Minibinder variants against a Burkholderia SnoaL-like polyketide cyclase

Target, the SnoaL-like polyketide cyclase from Burkholderia: MEDTMIAVVRSLYTDVFDTGNCPAVNNHYHDDAVCHFNGKDLSVESLKSSMRDFVAAHSDIRTTIESVFASGDRTFARLVRDVTEKESGRSRRINIMVEKRFVGDKVKELWFMVDDDQYRNTWAR

Starting binder: MTSEEEIFILLADHANRLLKKYKRQGGSLETYEAMKIFLGRIEWLLKEYNVDPKVDKEAYDVFMELKKIREERAR

Predicted structure:
Amino acid sequence: MEDTMIAVVRSLYTDVFDTGNCPAVNNHYHDDAVCHFNGKDLSVESLKSSMRDFVAAHSDIRTTIESVFASGDRTFARLVRDVTEKESGRSRRINIMVEKRFVGDKVKELWFMVDDDQYRNTWAR
Amino acid sequence: MTSEEEIFILLADHANRLLKKYKRQGGSLETYEAMKIFLGRIEWLLKEYNVDPKVDKEAYDVFMELKKIREERAR
């Protein structure tokens, strides 16, 4: 089970988030999953909308998993995301900590914690 | 070291970046709200996995400082 959860976490960034593949979110998230973004709660549909907007606004997106651990029904990952904004050409490095709770092989709840207000505001629209 | 202890250290290390930002800003509410989220997840983890927060001095110090700040802002 823990190996399955780690595999889901690793695939999410290459297959879904870095490419803006919004329909693929439902492959790994329960339809009623709750996403906590630094104290702001989003539905899966809101997450998909925010991801679409973020991907549309950036010319480069690359996520590196610095660390990932699984214990029980949880995963904990530290990510570094390098992005370039289309309009400004500005490049940024975003440090992210994500905790995910699984029910079966899909995410039911997550806590997305970032130190970059621009990224958080884009995802939390 | 267990996986759960490593997770605690990881969370504390990341929260320390927010803590440093908080102090540079003179205590902004926005950064405080983010730190509260980290503190809640750390506390849940320590309790759920029965982790002794003293396993790493730097992580322990961050954890205690976060709790101190929460107490200060609650008064």

Every structure and binding outcome here was predicted by computation rather than measured.

Trial 1. The R41L variant was set against the starting design, and its predicted binding was inferior. The mutation replaced a long, positively charged side chain in the binder's second helix with a shorter hydrophobic one. Neither binder could be placed reliably on the target, so no particular contact explained the loss. The starting sequence remained the working design.

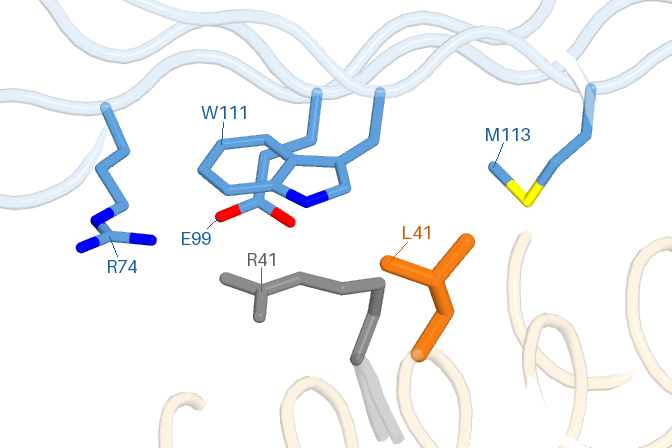
R41L beside target R74, E99, W111 and M113, with the old side chain in gray, the new one in orange and target residues in blue. Each close-up shows one of several predicted models, with close polar atoms joined by dashes; the discussion ignores those that don't recur across predictions.

Trial 2. The modelled complex with the binder bearing R24K was likely no tighter or looser than with the working design. Lysine kept the positive charge at this first-helix position, which may be why the exchange mattered little. The binding geometry stayed uncertain, and R24 was kept.

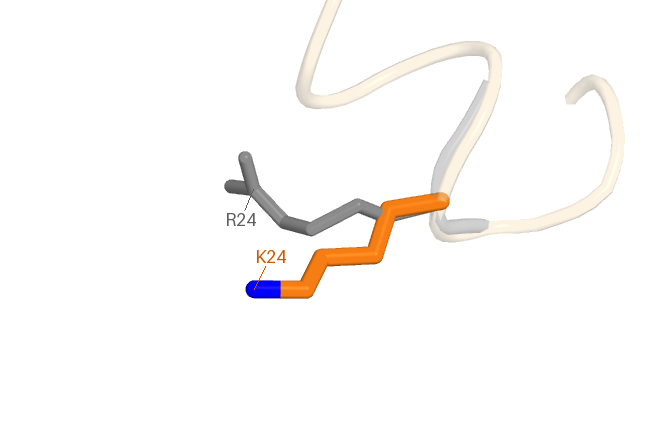
R24K, with the old binder laid onto the new pose and no target residue near enough to draw.

Trial 3. For mutant F38R, predicted target binding was diminished. An aromatic side chain in the second helix gave way to a flexible, charged one. The position may have preferred a nonpolar residue, but neither model was certain enough to show its surroundings. The mutation was dropped.

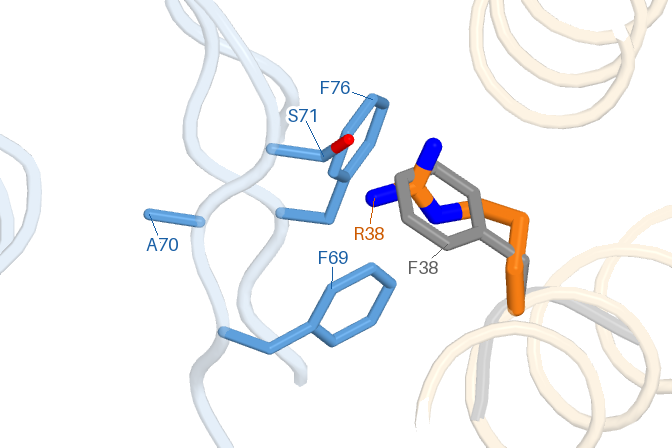
F38R with target F69, A70, S71 and F76, the old binder superimposed on the new pose.

Trial 4. Computationally, the binder carrying R41N bound unfavorably compared with the working design. Asparagine is polar, but short and uncharged, so polarity alone seemed unable to stand in for arginine. There were no dependable contacts to compare, and R41 stayed.

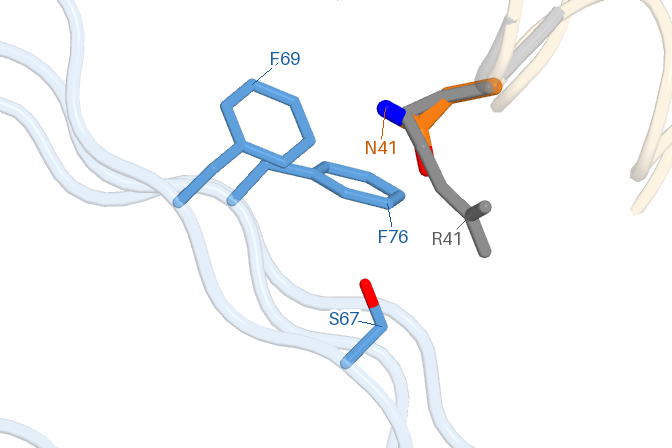
R41N with target S67, F69 and F76, the old binder laid onto the new pose.

Trial 5. Set against the working design, the L10Y variant was indistinguishable in predicted binding. A larger, hydroxyl-bearing ring replaced leucine in the first helix, and the binder's placement was unresolved with either. The tie therefore said little about the room available there, and L10 was retained.

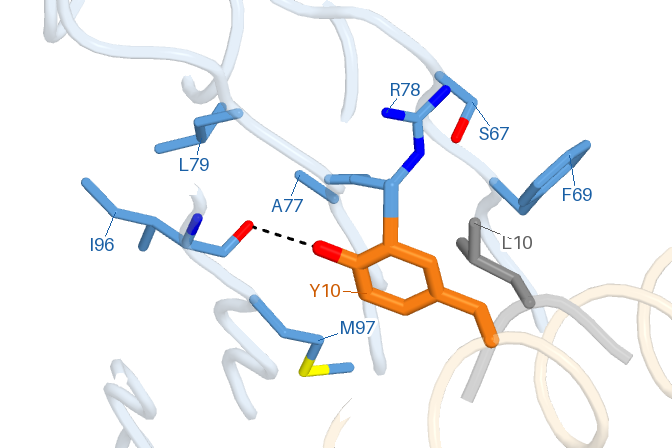
L10Y among target S67, F69, A77, R78, L79, I96 and M97.

Trial 6. With H14K, the predicted complex was likely looser than with the working design. The mutation traded a compact ring in the first helix, able both to pack and to hydrogen-bond, for a flexible cation. The models were too uncertain to show which property mattered, and H14 was kept.

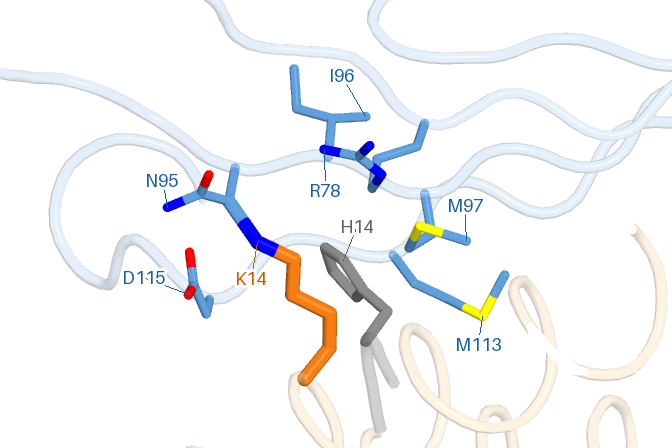
H14K with target R78, N95, I96, M97, M113 and D115.

Trial 7. Mutant R41Y showed diminished target binding in the prediction. Tyrosine offered bulk and a hydrogen-bonding group but no positive charge, suggesting that a large side chain was not enough. No trustworthy pose was available to check that reading, and the working design stood.

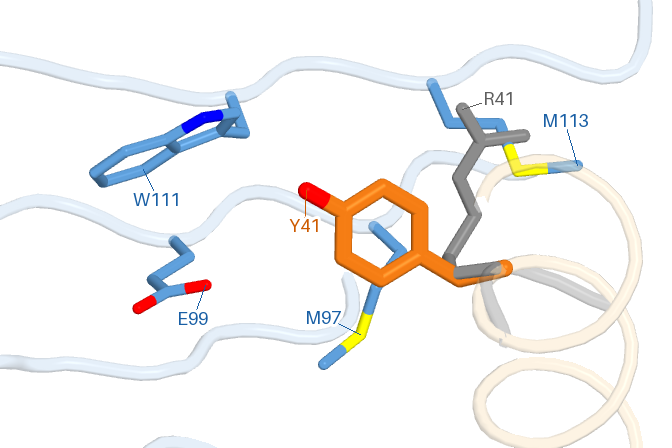
R41Y with target M97, E99, W111 and M113, the old binder overlaid on the new pose.

Trial 8. The binder carrying R41A was computed to bind less favorably than the working design. Alanine suits a helix and takes little room, so crowding was an unlikely common cause of the losses at this position. All the replacements had removed arginine's charged tip, the simplest inference while the binder's placement remained unsettled. R41 again stayed.

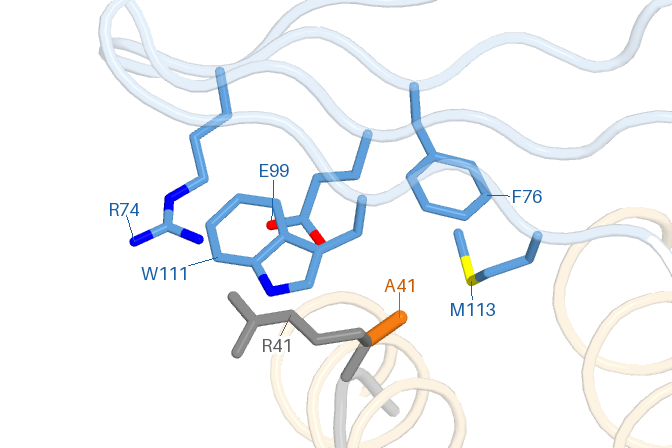
R41A beside target R74, F76, E99, W111 and M113.

Trial 9. The L45V variant was compared with the working design, and its predicted binding was far superior. With leucine the binder had lacked a well-defined position; now it docked confidently, with V45 in the second helix resting against target F76. Valine is still hydrophobic but shorter, and may have let the helix settle closer to that aromatic ring, although the earlier model was too uncertain to establish a leucine clash. L45V was carried into the working design.

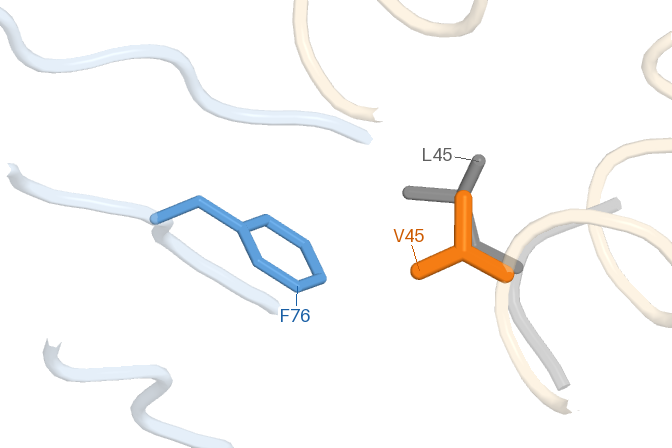
L45V next to target F76.

Trial 10. The modelled complex bearing L11Y was likely looser than that of the new working design. Binder L11, in the first helix, had packed against target F76 and M97. Tyrosine kept those contacts, reached target M113 and hydrogen-bonded to target E99. Elsewhere, however, binder R41 lost its packing against target M113, and binder V45 came away from target F76. The larger ring probably gained its contacts at the second helix's expense, and L11 was retained.

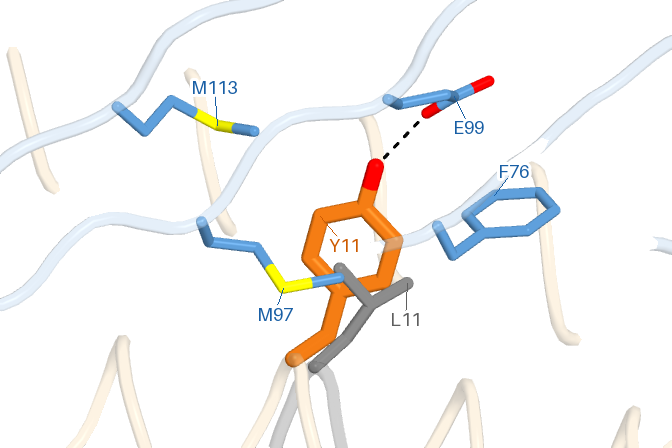
L11Y with target F76, M97, E99 and M113.

Trial 11. In mutant E30S, predicted target binding was preserved. Binder E30, in the second helix, had formed a salt bridge with target R120 while lying near the like charge of target D117. Serine only grazed R120. Removing an attraction together with a repulsion may have left the balance about even. The mutation was not carried forward.

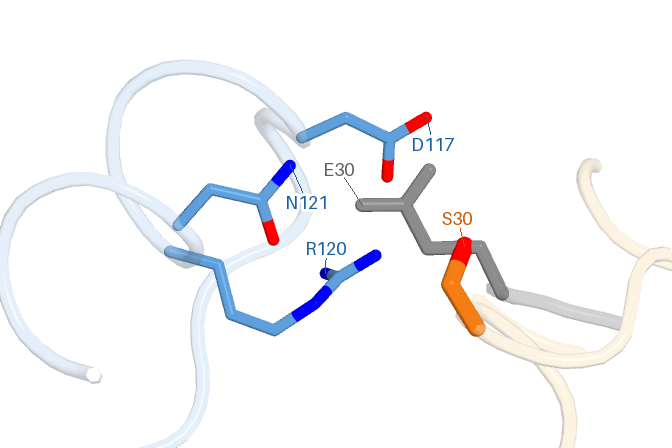
E30S near target D117, R120 and N121.

Trial 12. Computationally, the binder carrying Y49Q bound far less favorably than the working design. Binder Y49, in the second helix, had hydrogen-bonded to the backbone of target S71 and lain against target S71 and F76. With glutamine, the whole binder could no longer be placed with confidence. Glutamine can form hydrogen bonds too, so the missing feature was probably the rigid ring, which both packed and positioned the hydroxyl. Y49 stayed.

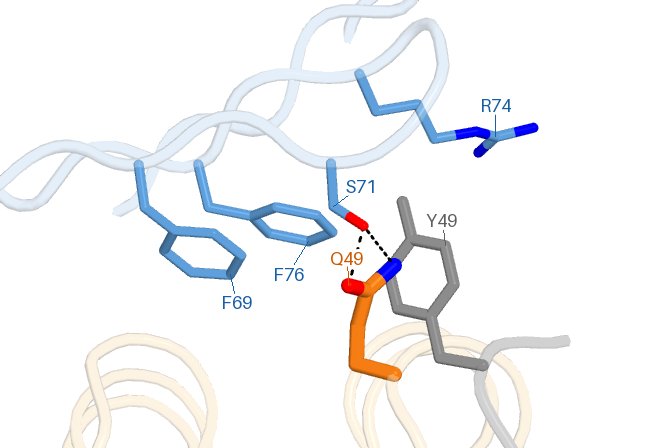
Y49Q with target F69, S71, R74 and F76.

Trial 13. Set against the working design, the F38V variant had far superior predicted binding. Binder F38 had contacted target M97 and M113, whereas valine met only M113. Meanwhile binder H14, on the other helix, gained packing against target M113 and V114. The bulky ring may have held the first helix away from this surface. A preference for a compact nonpolar residue would also fit the earlier loss with arginine. F38V joined L45V in the working design.

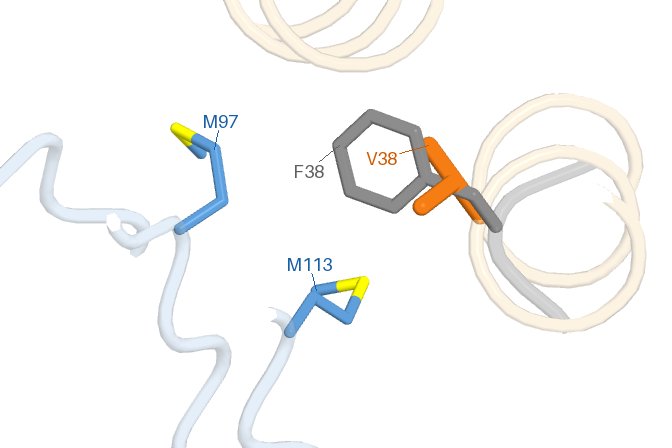
F38V beside target M97 and M113.

Trial 14. With R41Y added to the F38V/L45V working design, the predicted complex was likely far looser. This time the arginine's role was visible: it formed a salt bridge with target E99 and lay along target W111 and M113, despite the nearby positive charge of target R74. The tyrosine variant had no reliable binding mode. Arginine apparently supplied reach, packing and charge together, consistent with the losses for leucine, asparagine and alanine as well. R41 was kept.

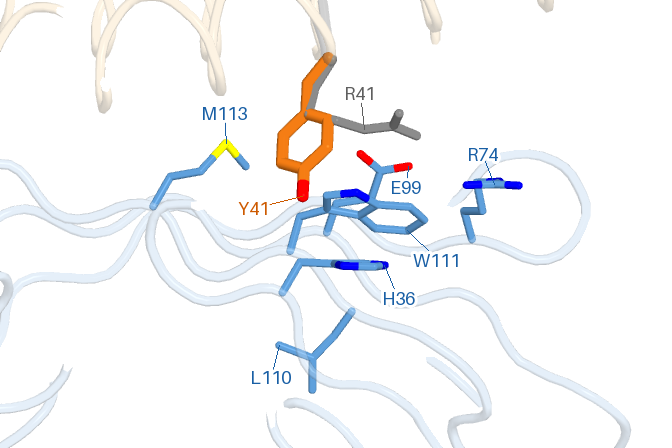
R41Y with target H36, R74, E99, L110, W111 and M113, the variant laid onto the earlier design's pose.

Trial 15. Mutant A34D preserved the predicted target binding. Binder A34, in the second helix, had rested against target R120. Aspartate kept that packing and added a salt bridge to R120 and a hydrogen bond to target N38, but also brought a negative charge close to target D117. That repulsion, along with the cost of stripping water from a carboxylate, may have cancelled the gains. The working design kept A34.

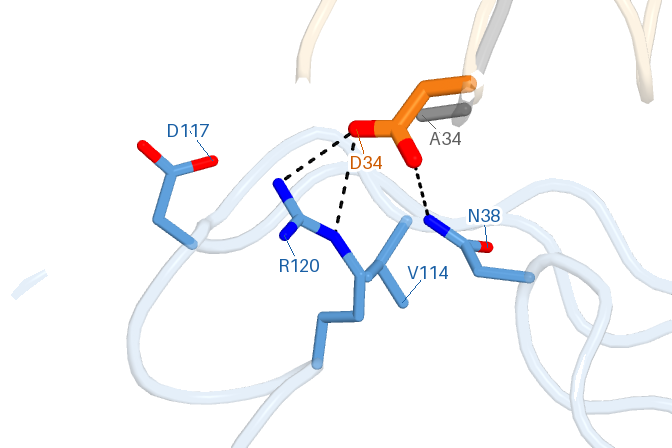
A34D with target N38, V114, D117 and R120.

Trial 16. The binder carrying E6P was computed to bind unfavorably compared with the working design. Both glutamate and proline packed against target F69, but binder E4 lost its packing with target S71, as did binder A34 with target R120. Proline lacks a backbone amide hydrogen and restricts the chain, so it may have distorted the start of the first helix and shifted the binder. The mutation was dropped.

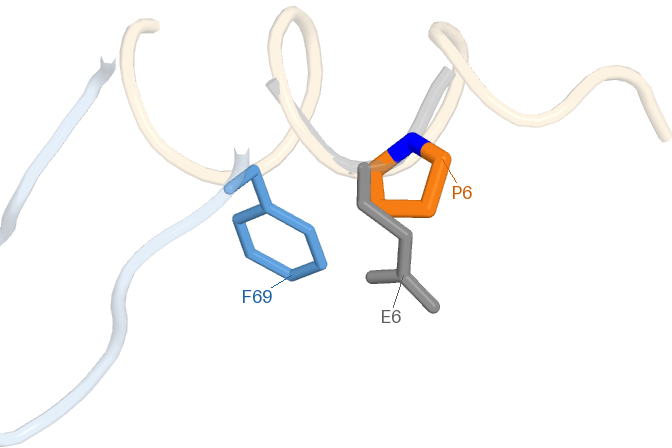
E6P next to target F69.

Trial 17. The Q25G variant was weighed against the working design, and its predicted binding was indistinguishable. Binder Q25, late in the first helix, had only brushed target D117, and glycine made no consistent contact. The side chain seemed to contribute little, and glycine's flexibility was perhaps tolerable near the helix end. Q25 was left in place.

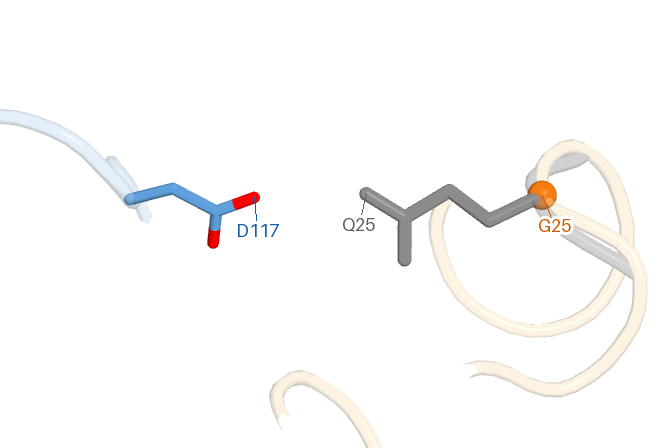
Q25G near target D117.

Trial 18. The modelled complex bearing E30R was likely looser than that of the working design. In this background, binder E30 made only glancing contact with target R120 and N121. Arginine gained a hydrogen bond to N121, but binder A34 lost its packing against R120. Since serine had been tolerated earlier, the cost probably came from adding a long, positive side chain near target R120 rather than from removing the acid. E30 was kept.

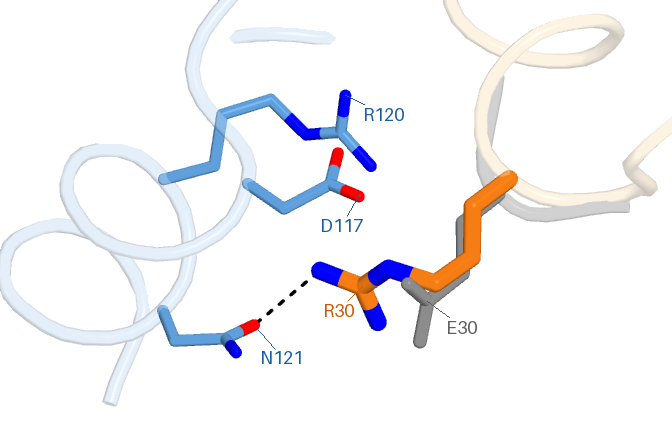
E30R with target D117, R120 and N121.

The best design overall was F38V/L45V, with a confidently modelled interface and far better predicted binding than the start: MTSEEEIFILLADHANRLLKKYKRQGGSLETYEAMKIVLGRIEWVLKEYNVDPKVDKEAYDVFMELKKIREERAR

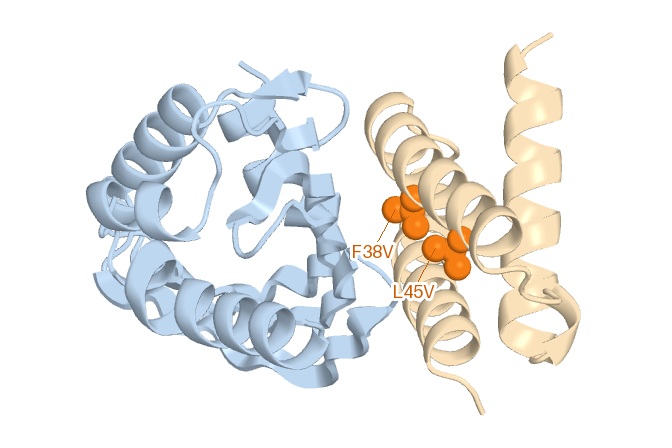
The whole final complex, with the target in pale blue, the binder in pale orange and the side chains that differ from the start as orange spheres.

The predictions favored a binder whose first two helices lay against the target's strands, covering F69, F76, M97 and M113 with nonpolar side chains of modest size. Binder I7, L10, L11, I37, V38 and V45 supplied that surface. Both large gains came from shortening a hydrophobic residue to valine, at binder positions 38 and 45, which suggested that fit mattered more than bulk.

Around that patch, the predictions strongly favored arginine at binder position 41, paired with target E99 and lying along W111 and M113, and tyrosine at 49, meeting target F76 and the S71 backbone. Histidine was preferred to lysine at 14; in the final model it packed against target N95, I96, M97, M113 and V114 and hydrogen-bonded to the M113 backbone. Further polar links joined binder E4 to target S71, binder D13 to target R78 and binder K21 to target D117, though those binder positions were never varied.

The predictions disfavored uncharged replacements at binder position 41, glutamine at 49, tyrosine at 11, proline at 6, and arginine at 30 or 38. They gave no advantage to adding or removing an acid beside the oppositely charged target D117 and R120, apart from penalizing the charge reversal at 30. Overall, they favored keeping both helices snugly packed over gaining a local hydrogen bond at the cost of packing elsewhere.